Student: Which surface of the target does this binder cover?

Tutor: It covers a helix near the N terminus of a bacterial S-adenosyl-L-methionine methyltransferase, along with part of a second helix and the nearby loops. All the structures and outcomes here are computed predictions, and none was measured.

Student: The target sequence is: MTRLDSAIRRLTAQRDLLDWASRLVAPTGFVLELGLGNGRTYDHLRNRLPGREIYVFERRPAAHPSCMPPDGYLLVGDMFETLPSFISAKGAHRCSLVHADIGTGDEALNREVALRLSPLLDGLLQPGGLLLADRAFALPHCADITAETGIPEGRYYVYRRTDEAGSPRVSDEEPASRLSL

The starting design, a 92-residue minibinder, is: MEEYEGLTLGEFLDKFLEEFKKLSTSQQREVLRRIMESFGVDPEEVEKLLDMIKSPVLFYESLKEEMLALEGESEEDKELFYRVYMQVKRES

A model of the two together, with the target as the first chain:
């Protein structure tokens, strides 16, 4: 399998995942894009969810000008600062969809970031809210529903919040099978 | 574009991008379509993927980033890009 064939398969899976989630996202609640990149997935998502407010979190915005979020919807900075600020300003457990595209080439850093982000993601998701991610997270109040998407395993992870989103749970449920990659 | 032998994949894809940008939007879409169809991708799926993105250039940049992040053979990929580009340019 060439690099090109693999890349085409990955982009196809990503498009299918975003389309799947767009059909299922609750009509109320915020939509978050964590990581902007060149803006491709943000632009796709806003086209699938017309009229929906989408907040984008990016440390170093470099998207194509036509794919930049409008003023007030791009939060520039470290997610470990801007996500808590968002929660403080908008309230906990108010997001119906979060798309996280945060992986780097440094897998040790990726694991550390995922562990630190997990409690923030727990604070963001409303009941029934969806997380679409490029890596696994430790989310004791969510079910891993990746199999429901029809997307090939091991490339993307999909979670749905299953409780009433009132209180954090201390749980022995762990995503070890997802983090052992 | 005539001298792609000896280039790293990254060097090739950057040089190709410069030439790709000179094509019309219609030509850009046709290049991408033929590249994807060469792997047996269903034409309907190709159109859906191309329609995801407002710009063929933006799609190409995403494809380049994914190719550079993945492992595998790349010499056939360079040859395919070159061949399809020349076909589309000649036909237009």
């Amino acid at each position: 399998m060439t690099r090109l064939d693999s890349a085409i398969r990955r982009l196809t899976a990503q498009r299918d995942l975003l389309d799947w989630a767009s059909r299922l996202v609750a009509p109320t609640g915020f939509v978050l894009e964590l990581g902007l990149g060149n803006g491709r997935t943000y632009d796709h998502l806003r086209n699938r969810l017309p009229g929906r407010e989408i907040y984008v979190f990016e440390r170093r915005p470099a998207a194509h000008p036509s794919c930049m979020p409008p003023d007030g919807y791009l939060l520039v900075g470290d997610m470990f600062e801007t996500l808590p600020s968002f929660i403080s300003a908008k309230g906990a457990h108010r997001c119906s969809l979060v798309h996280a595209d945060i992986g780097t080439g440094d897998e040790a850093l990726n694991r550390e970031v995922a562990l630190r982000l997990s409690p923030l993601l727990d604070g963001l998701l409303q009941p029934g809210g969806l997380l679409l991610a490029d890596r696994a997270f430790a989310l004791p109040h969510c079910a891993d529903i990746t199999a429901e998407t029809g997307i090939p395993e091991g490339r993307y992870y999909v979670y749905r919040r299953t409780d009433e989103a009132g209180s954090p749970r201390v749980s022995d449920e762990e995503p070890a099978s997802r983090l052992s990659l | 574009m005539e001298e792609y032998e000896g280039l790293t994949l990254g060097e090739f894809l950057d040089k190709f991008l410069e030439e790709f940008k000179k094509l019309s939007t219609s030509q850009q879409r046709e290049v991408l379509r033929r590249i994807m169809e060469s792997f047996g991708v269903d034409p309907e799926e190709v159109e859906k993927l191309l329609d995801m993105i407002k710009s063929p250039v933006l799609f190409y940049e995403s494809l380049k980033e994914e190719m550079l992040a993945l492992e595998g053979e790349s010499e056939e990929d360079k040859e395919l890009f070159y061949r399809v580009y020349m076909q589309v340019k000649r036909e237009s």

The first replacement is L70A. The binder's L70 sits in a loop, resting against target S6 and A7 while its backbone hydrogen-bonds to target R3. Is L70A an upgrade?

Tutor: No, the prediction is more of a sidegrade, so the start remains the incumbent, our best design so far. A70 keeps the backbone bond and leans on target R3, while binder M67 picks up target A7. The leucine side chain seems dispensable.

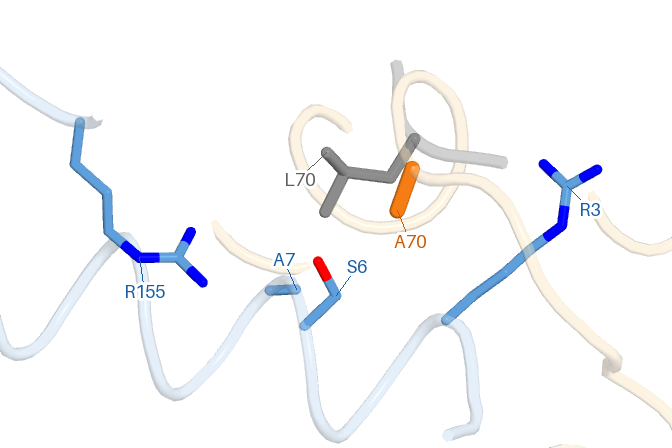
L70A is shown with target R3, S6, A7 and R155, with the old side chain gray, the new one orange and target residues blue. The close-ups each come from a single predicted structure, whose polar contacts are dashed; the text follows the consensus of the predictions, so the two can differ.

Student: In the same binder loop, G72 also hydrogen-bonds to target R3 through its backbone. Is G72Q a neutral change as far as binding goes?

Tutor: No, it is predicted to be highly detrimental, and the incumbent stays. The variant cannot be placed reliably on the target, so there are no new contacts to read. Glycine allows backbone shapes that other residues find costly, and this loop may need one.

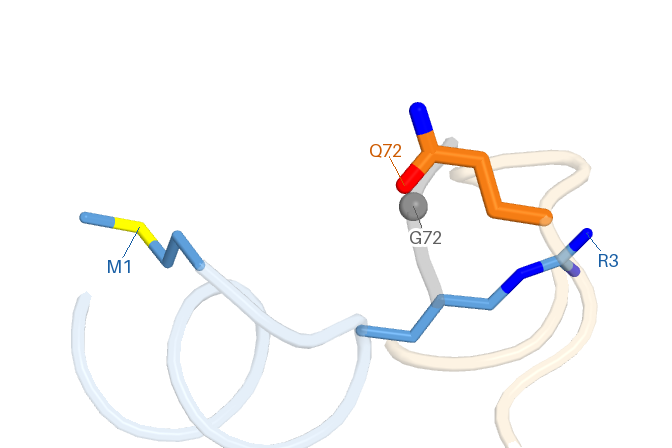
G72Q is laid onto the earlier design's pose, beside target M1 and R3.

Student: F39, in the binder's second helix, lies against target L4, D5 and I8. Does the F39R variant retain less affinity than the incumbent?

Tutor: No, it is predicted to hold more, and it becomes the incumbent. R39 still touches target L4 and I8 and adds a salt bridge to D5. Arginine probably suits this boundary because its carbon stem covers the hydrophobic residues while its positive tip meets the acid. Among other shifts, binder V41 reaches target I8 and binder F59 leaves target L11.

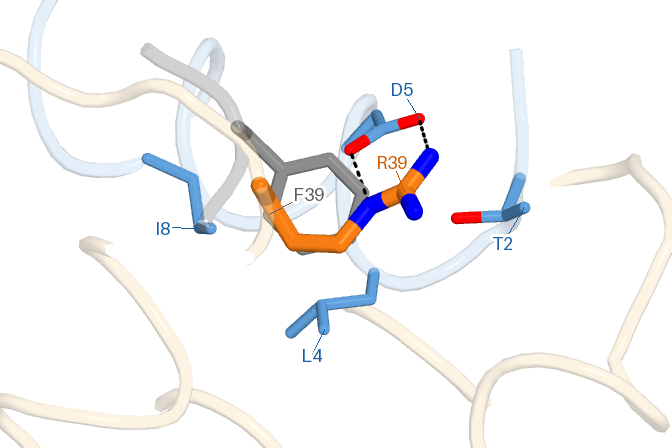
F39R is shown with target T2, L4, D5 and I8.

Student: The next round repeats L70A, now with F39R in place. The leucine again touches target S6 and A7, with its backbone bonded to R3. Would you classify the variant as affinity-enhancing, affinity-reducing or neutral?

Tutor: Neutral in the prediction, so it is not carried forward. Alanine again keeps the bond and touches target R3, and the backbone of binder L68 bonds to that arginine too. Both rounds suggest that the main chain matters more here than the side chain.

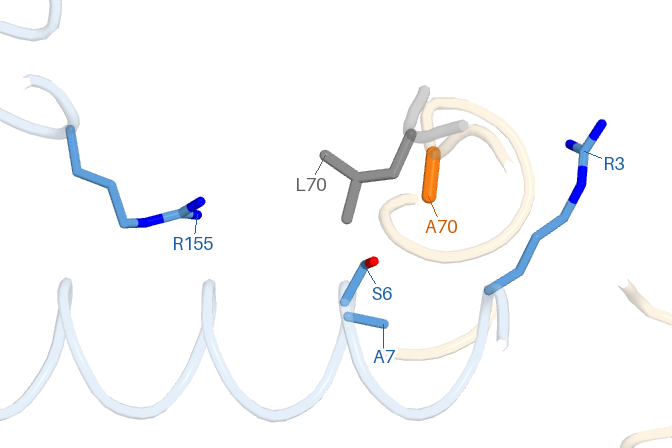
L70A is shown beside target R3, S6, A7 and R155.

Student: Back at binder G72, with its backbone bond to target R3, what does G72Y do to binding?

Tutor: It weakens predicted binding and is set aside. Y72 keeps that bond and lies against target T2 and R3, but the backbone-to-backbone hydrogen bond between binder E73 and target R3 disappears. The added contact may come at the price of a distorted loop.

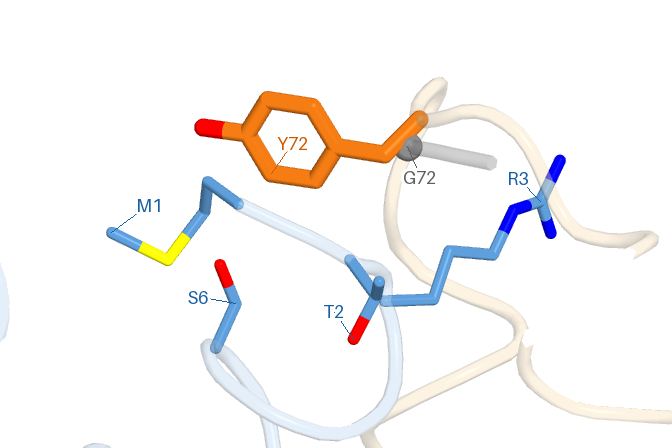
G72Y is shown with target M1, T2, R3 and S6.

Student: D77, in the binder's fifth helix, touches target T2 and L4, and hydrogen-bonds to T2 and to the backbone of R3 and L4. Tell me if D77E compromises binding.

Tutor: Yes, modelled binding is compromised, so the aspartate stays. E77 still bonds to the target backbone but loses the hydrogen bond to T2, and binder E73 loses its backbone bond to target R3. An acid suits the exposed amide groups at the start of a helix. Since the charge is unchanged, glutamate's extra length is the likely problem.

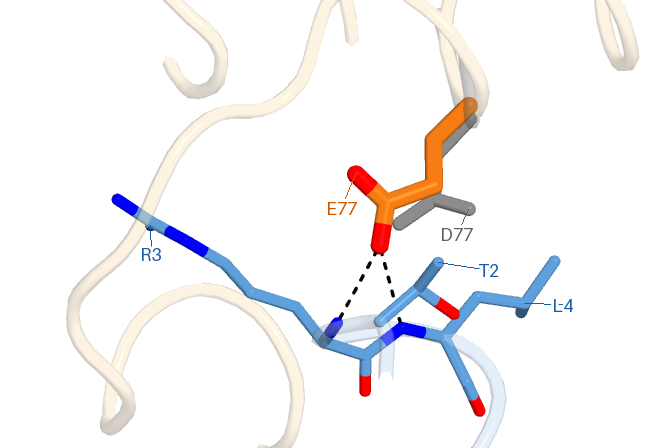
D77E is shown with target T2, R3 and L4.

Student: S62, in the binder's fourth helix, hydrogen-bonds to target N38 and R40 and rests against that arginine. Is S62E an upgrade?

Tutor: No, it is computed to be a sidegrade, and the incumbent is unchanged. E62 keeps the bond to target N38 and forms a salt bridge with R40. Trading an existing hydrogen bond for a charge pair may gain little once the cost of shedding water is paid.

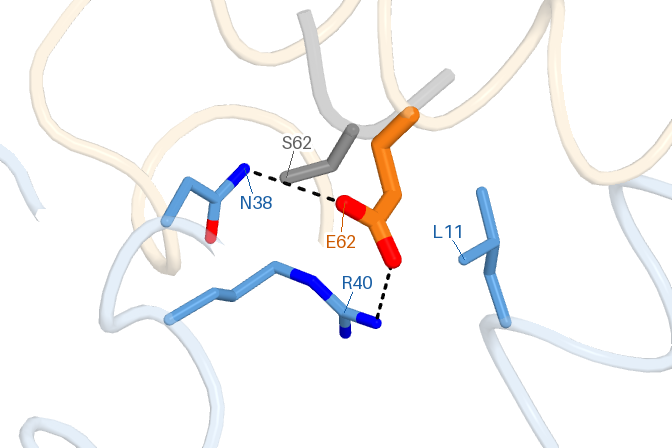
S62E is shown with target L11, N38 and R40.

Student: G72W puts tryptophan in place of the binder's loop glycine, whose backbone bonds to target R3. Is that neutral for binding?

Tutor: No, it is predicted to be detrimental, and glycine stays. W72 touches target R3 but lacks the backbone bond. Glutamine, tyrosine and tryptophan all fare worse here, which suggests a need for glycine's backbone freedom. Bulk alone does not explain it, since glutamine is the smallest of them and does worst, although it is tried on the starting design.

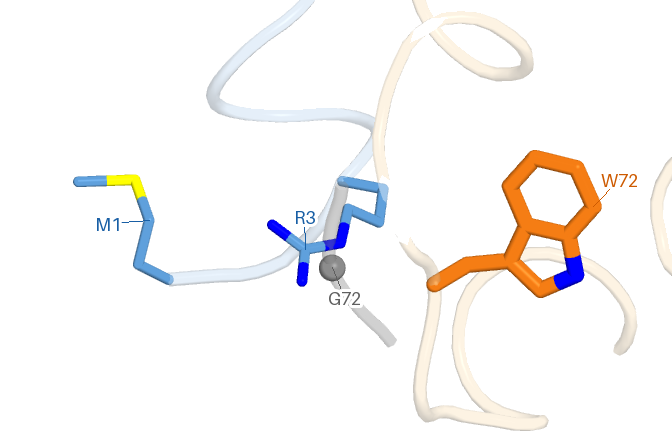
G72W is shown with target M1 and R3.

Student: M36, in the binder's second helix, sits against target I8. Does the M36E variant retain less affinity than the incumbent?

Tutor: Yes, it is expected to retain far less, and it is dropped. No dependable bound arrangement emerges. A plausible reason is that a charged group now faces a hydrophobic isoleucine, which offers it nothing to pair with.

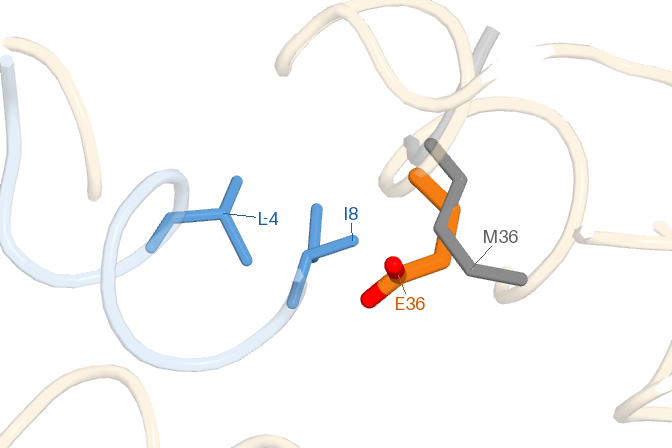
M36E is laid onto the earlier design's pose, near target L4 and I8.

Student: M67, in the binder's fourth helix, touches target R3 and L4 and makes a backbone hydrogen bond to R3. Is the M67K variant affinity-enhancing, affinity-reducing or neutral?

Tutor: Strongly affinity-reducing, by the prediction, so methionine stays. K67 has no consistent partner on the target, and other contacts shift, with binder L63 leaving target A7. Lysine's charge is probably unwelcome both beside the target's positive R3 and against its hydrophobic L4.

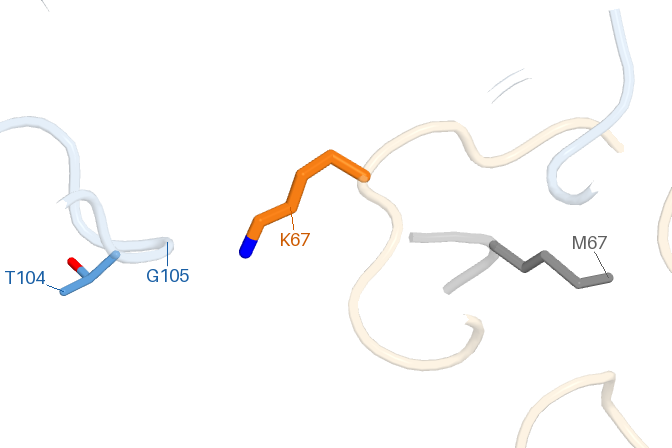
M67K is shown with the old binder laid onto the new pose, and with target T104 and G105.

Student: Its neighbour in the binder, L68, only grazes target R3. What does L68Y do to binding?

Tutor: It weakens binding in the model and is not kept. Y68 makes no lasting contact with the target. Elsewhere, binder E65 meets target N38 and binder S62 stops resting against target R40, but these contacts do not clearly explain the loss.

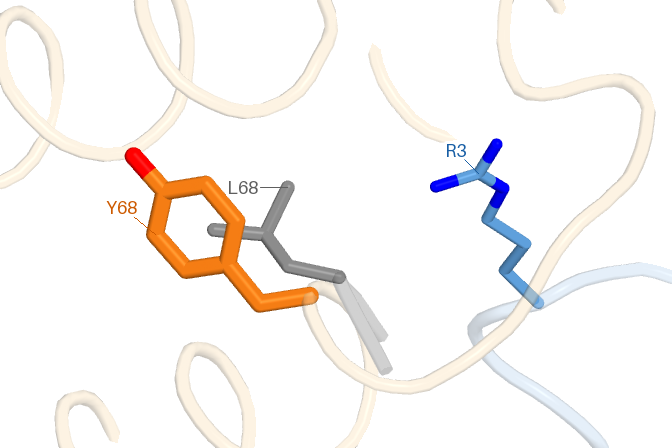
L68Y is shown with target R3.

Student: L9, in the binder's first helix, lies against target R3. Tell me if L9Q compromises binding.

Tutor: Yes, predicted binding suffers, and the incumbent stands. Q9 still touches target R3 and even adds a hydrogen bond to it. However, binder E73 loses its backbone bond to that arginine, and binder D77 no longer rests against target T2. Leucine may support the surrounding geometry in a way the new bond cannot make up for.

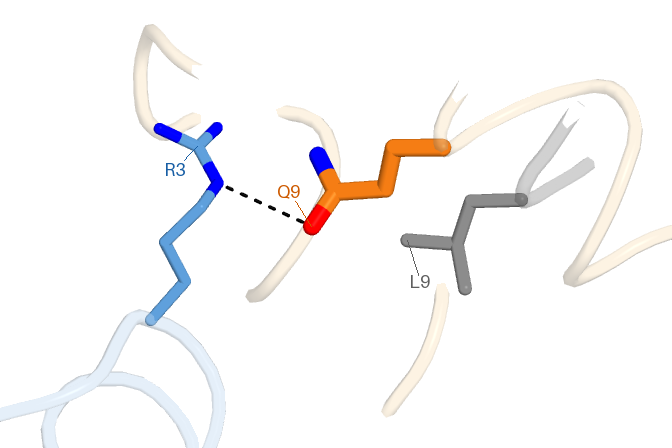
L9Q is shown with target R3.

Student: L58, in the binder's fourth helix, leans on target N38. Is L58A an upgrade?

Tutor: No, it is a predicted downgrade, so leucine stays. A58 makes a backbone hydrogen bond to target N38 but gives up the side-chain packing, and binder K54 loses touch with target S66 and C67. Alanine is probably too small to fill this edge of the interface.

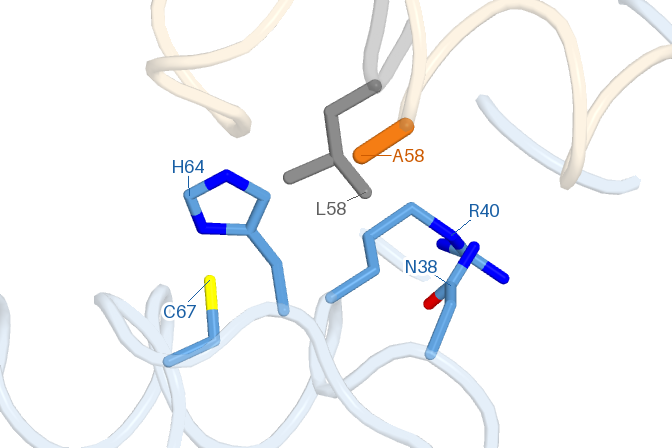
L58A is shown with target N38, R40, H64 and C67.

Student: I53, in the loop after the binder's third helix, touches target R40. Is I53S a neutral change for binding?

Tutor: No, it is predicted to be beneficial, and it joins F39R in the new incumbent. S53 still touches target R40. Nearby, binder K48, L49 and M52 gain contacts with target R15, L11 and T41 respectively, though binder S62 loses its hydrogen bond to target N38. A small polar residue may sit more comfortably beside the arginine and let the third helix settle closer.

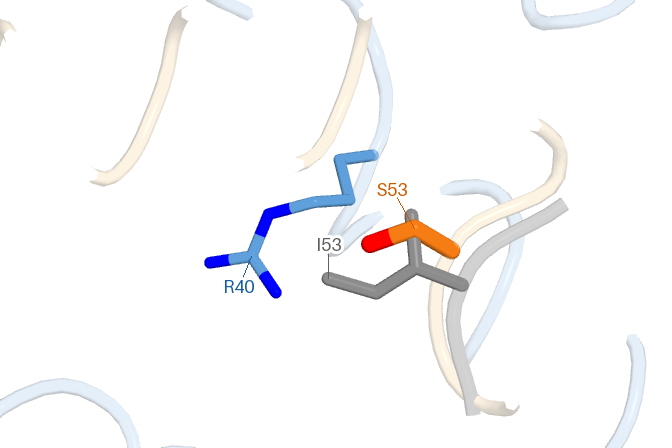
I53S is shown with target R40.

Student: In this incumbent, F59 on the binder's fourth helix rests against target L11. Does the F59R variant retain less affinity?

Tutor: Yes, far less is predicted, and the replacement is rejected. The model finds no trustworthy placement for this binder. Arginine probably brings an unpaired charge against the hydrophobic target L11. The same exchange at binder position 39 has target D5 within reach, which may account for the difference.

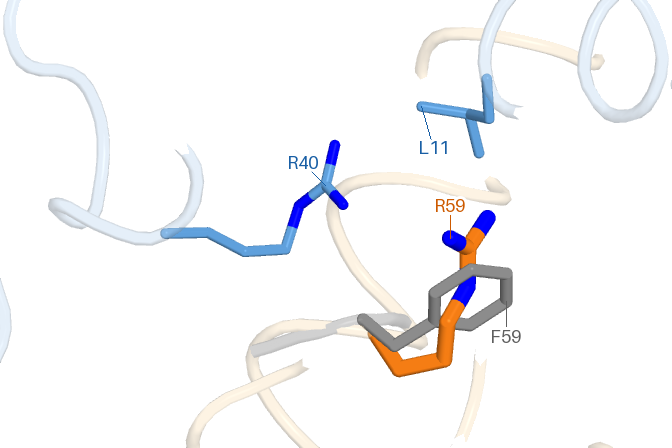
F59R is laid onto the earlier design's pose, beside target L11 and R40.

Student: Which design ranks best overall?

Tutor: F39R+I53S, which ranks far above the start in predicted binding and has a confidently modelled interface. Its sequence is: MEEYEGLTLGEFLDKFLEEFKKLSTSQQREVLRRIMESRGVDPEEVEKLLDMSKSPVLFYESLKEEMLALEGESEEDKELFYRVYMQVKRES

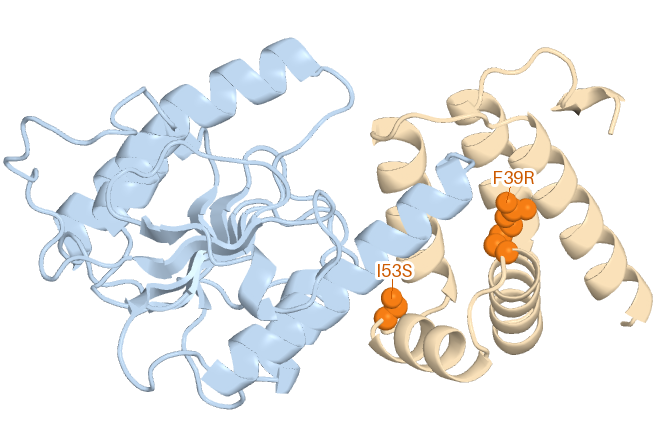
The whole final complex is shown with the target pale blue, the binder pale orange and the side chains changed by F39R+I53S as orange spheres.

Student: So what does this target want from a binder?

Tutor: The predictions favor hydrophobic cover over target L4, A7, I8 and L11, supplied by binder M36, F59 and M67, along with the untested I35, L49, L63 and F81. Around target T2 and R3, they favor precise geometry, with a short acid at binder position 77, glycine at 72 and leucines at 9 and 68. Binder position 70 accepts either leucine or alanine.

At the edges, they favor arginine at binder position 39 to pair with target D5, a small serine at 53 beside target R40, and leucine over alanine at 58 against target N38. Serine and glutamate do about equally well at binder position 62.

Above all, the predictions argue against putting charges at binder positions 36, 59 and 67, and against replacing its G72. They also suggest that an extra contact is a poor bargain when it disturbs the backbone hydrogen bonds around target R3.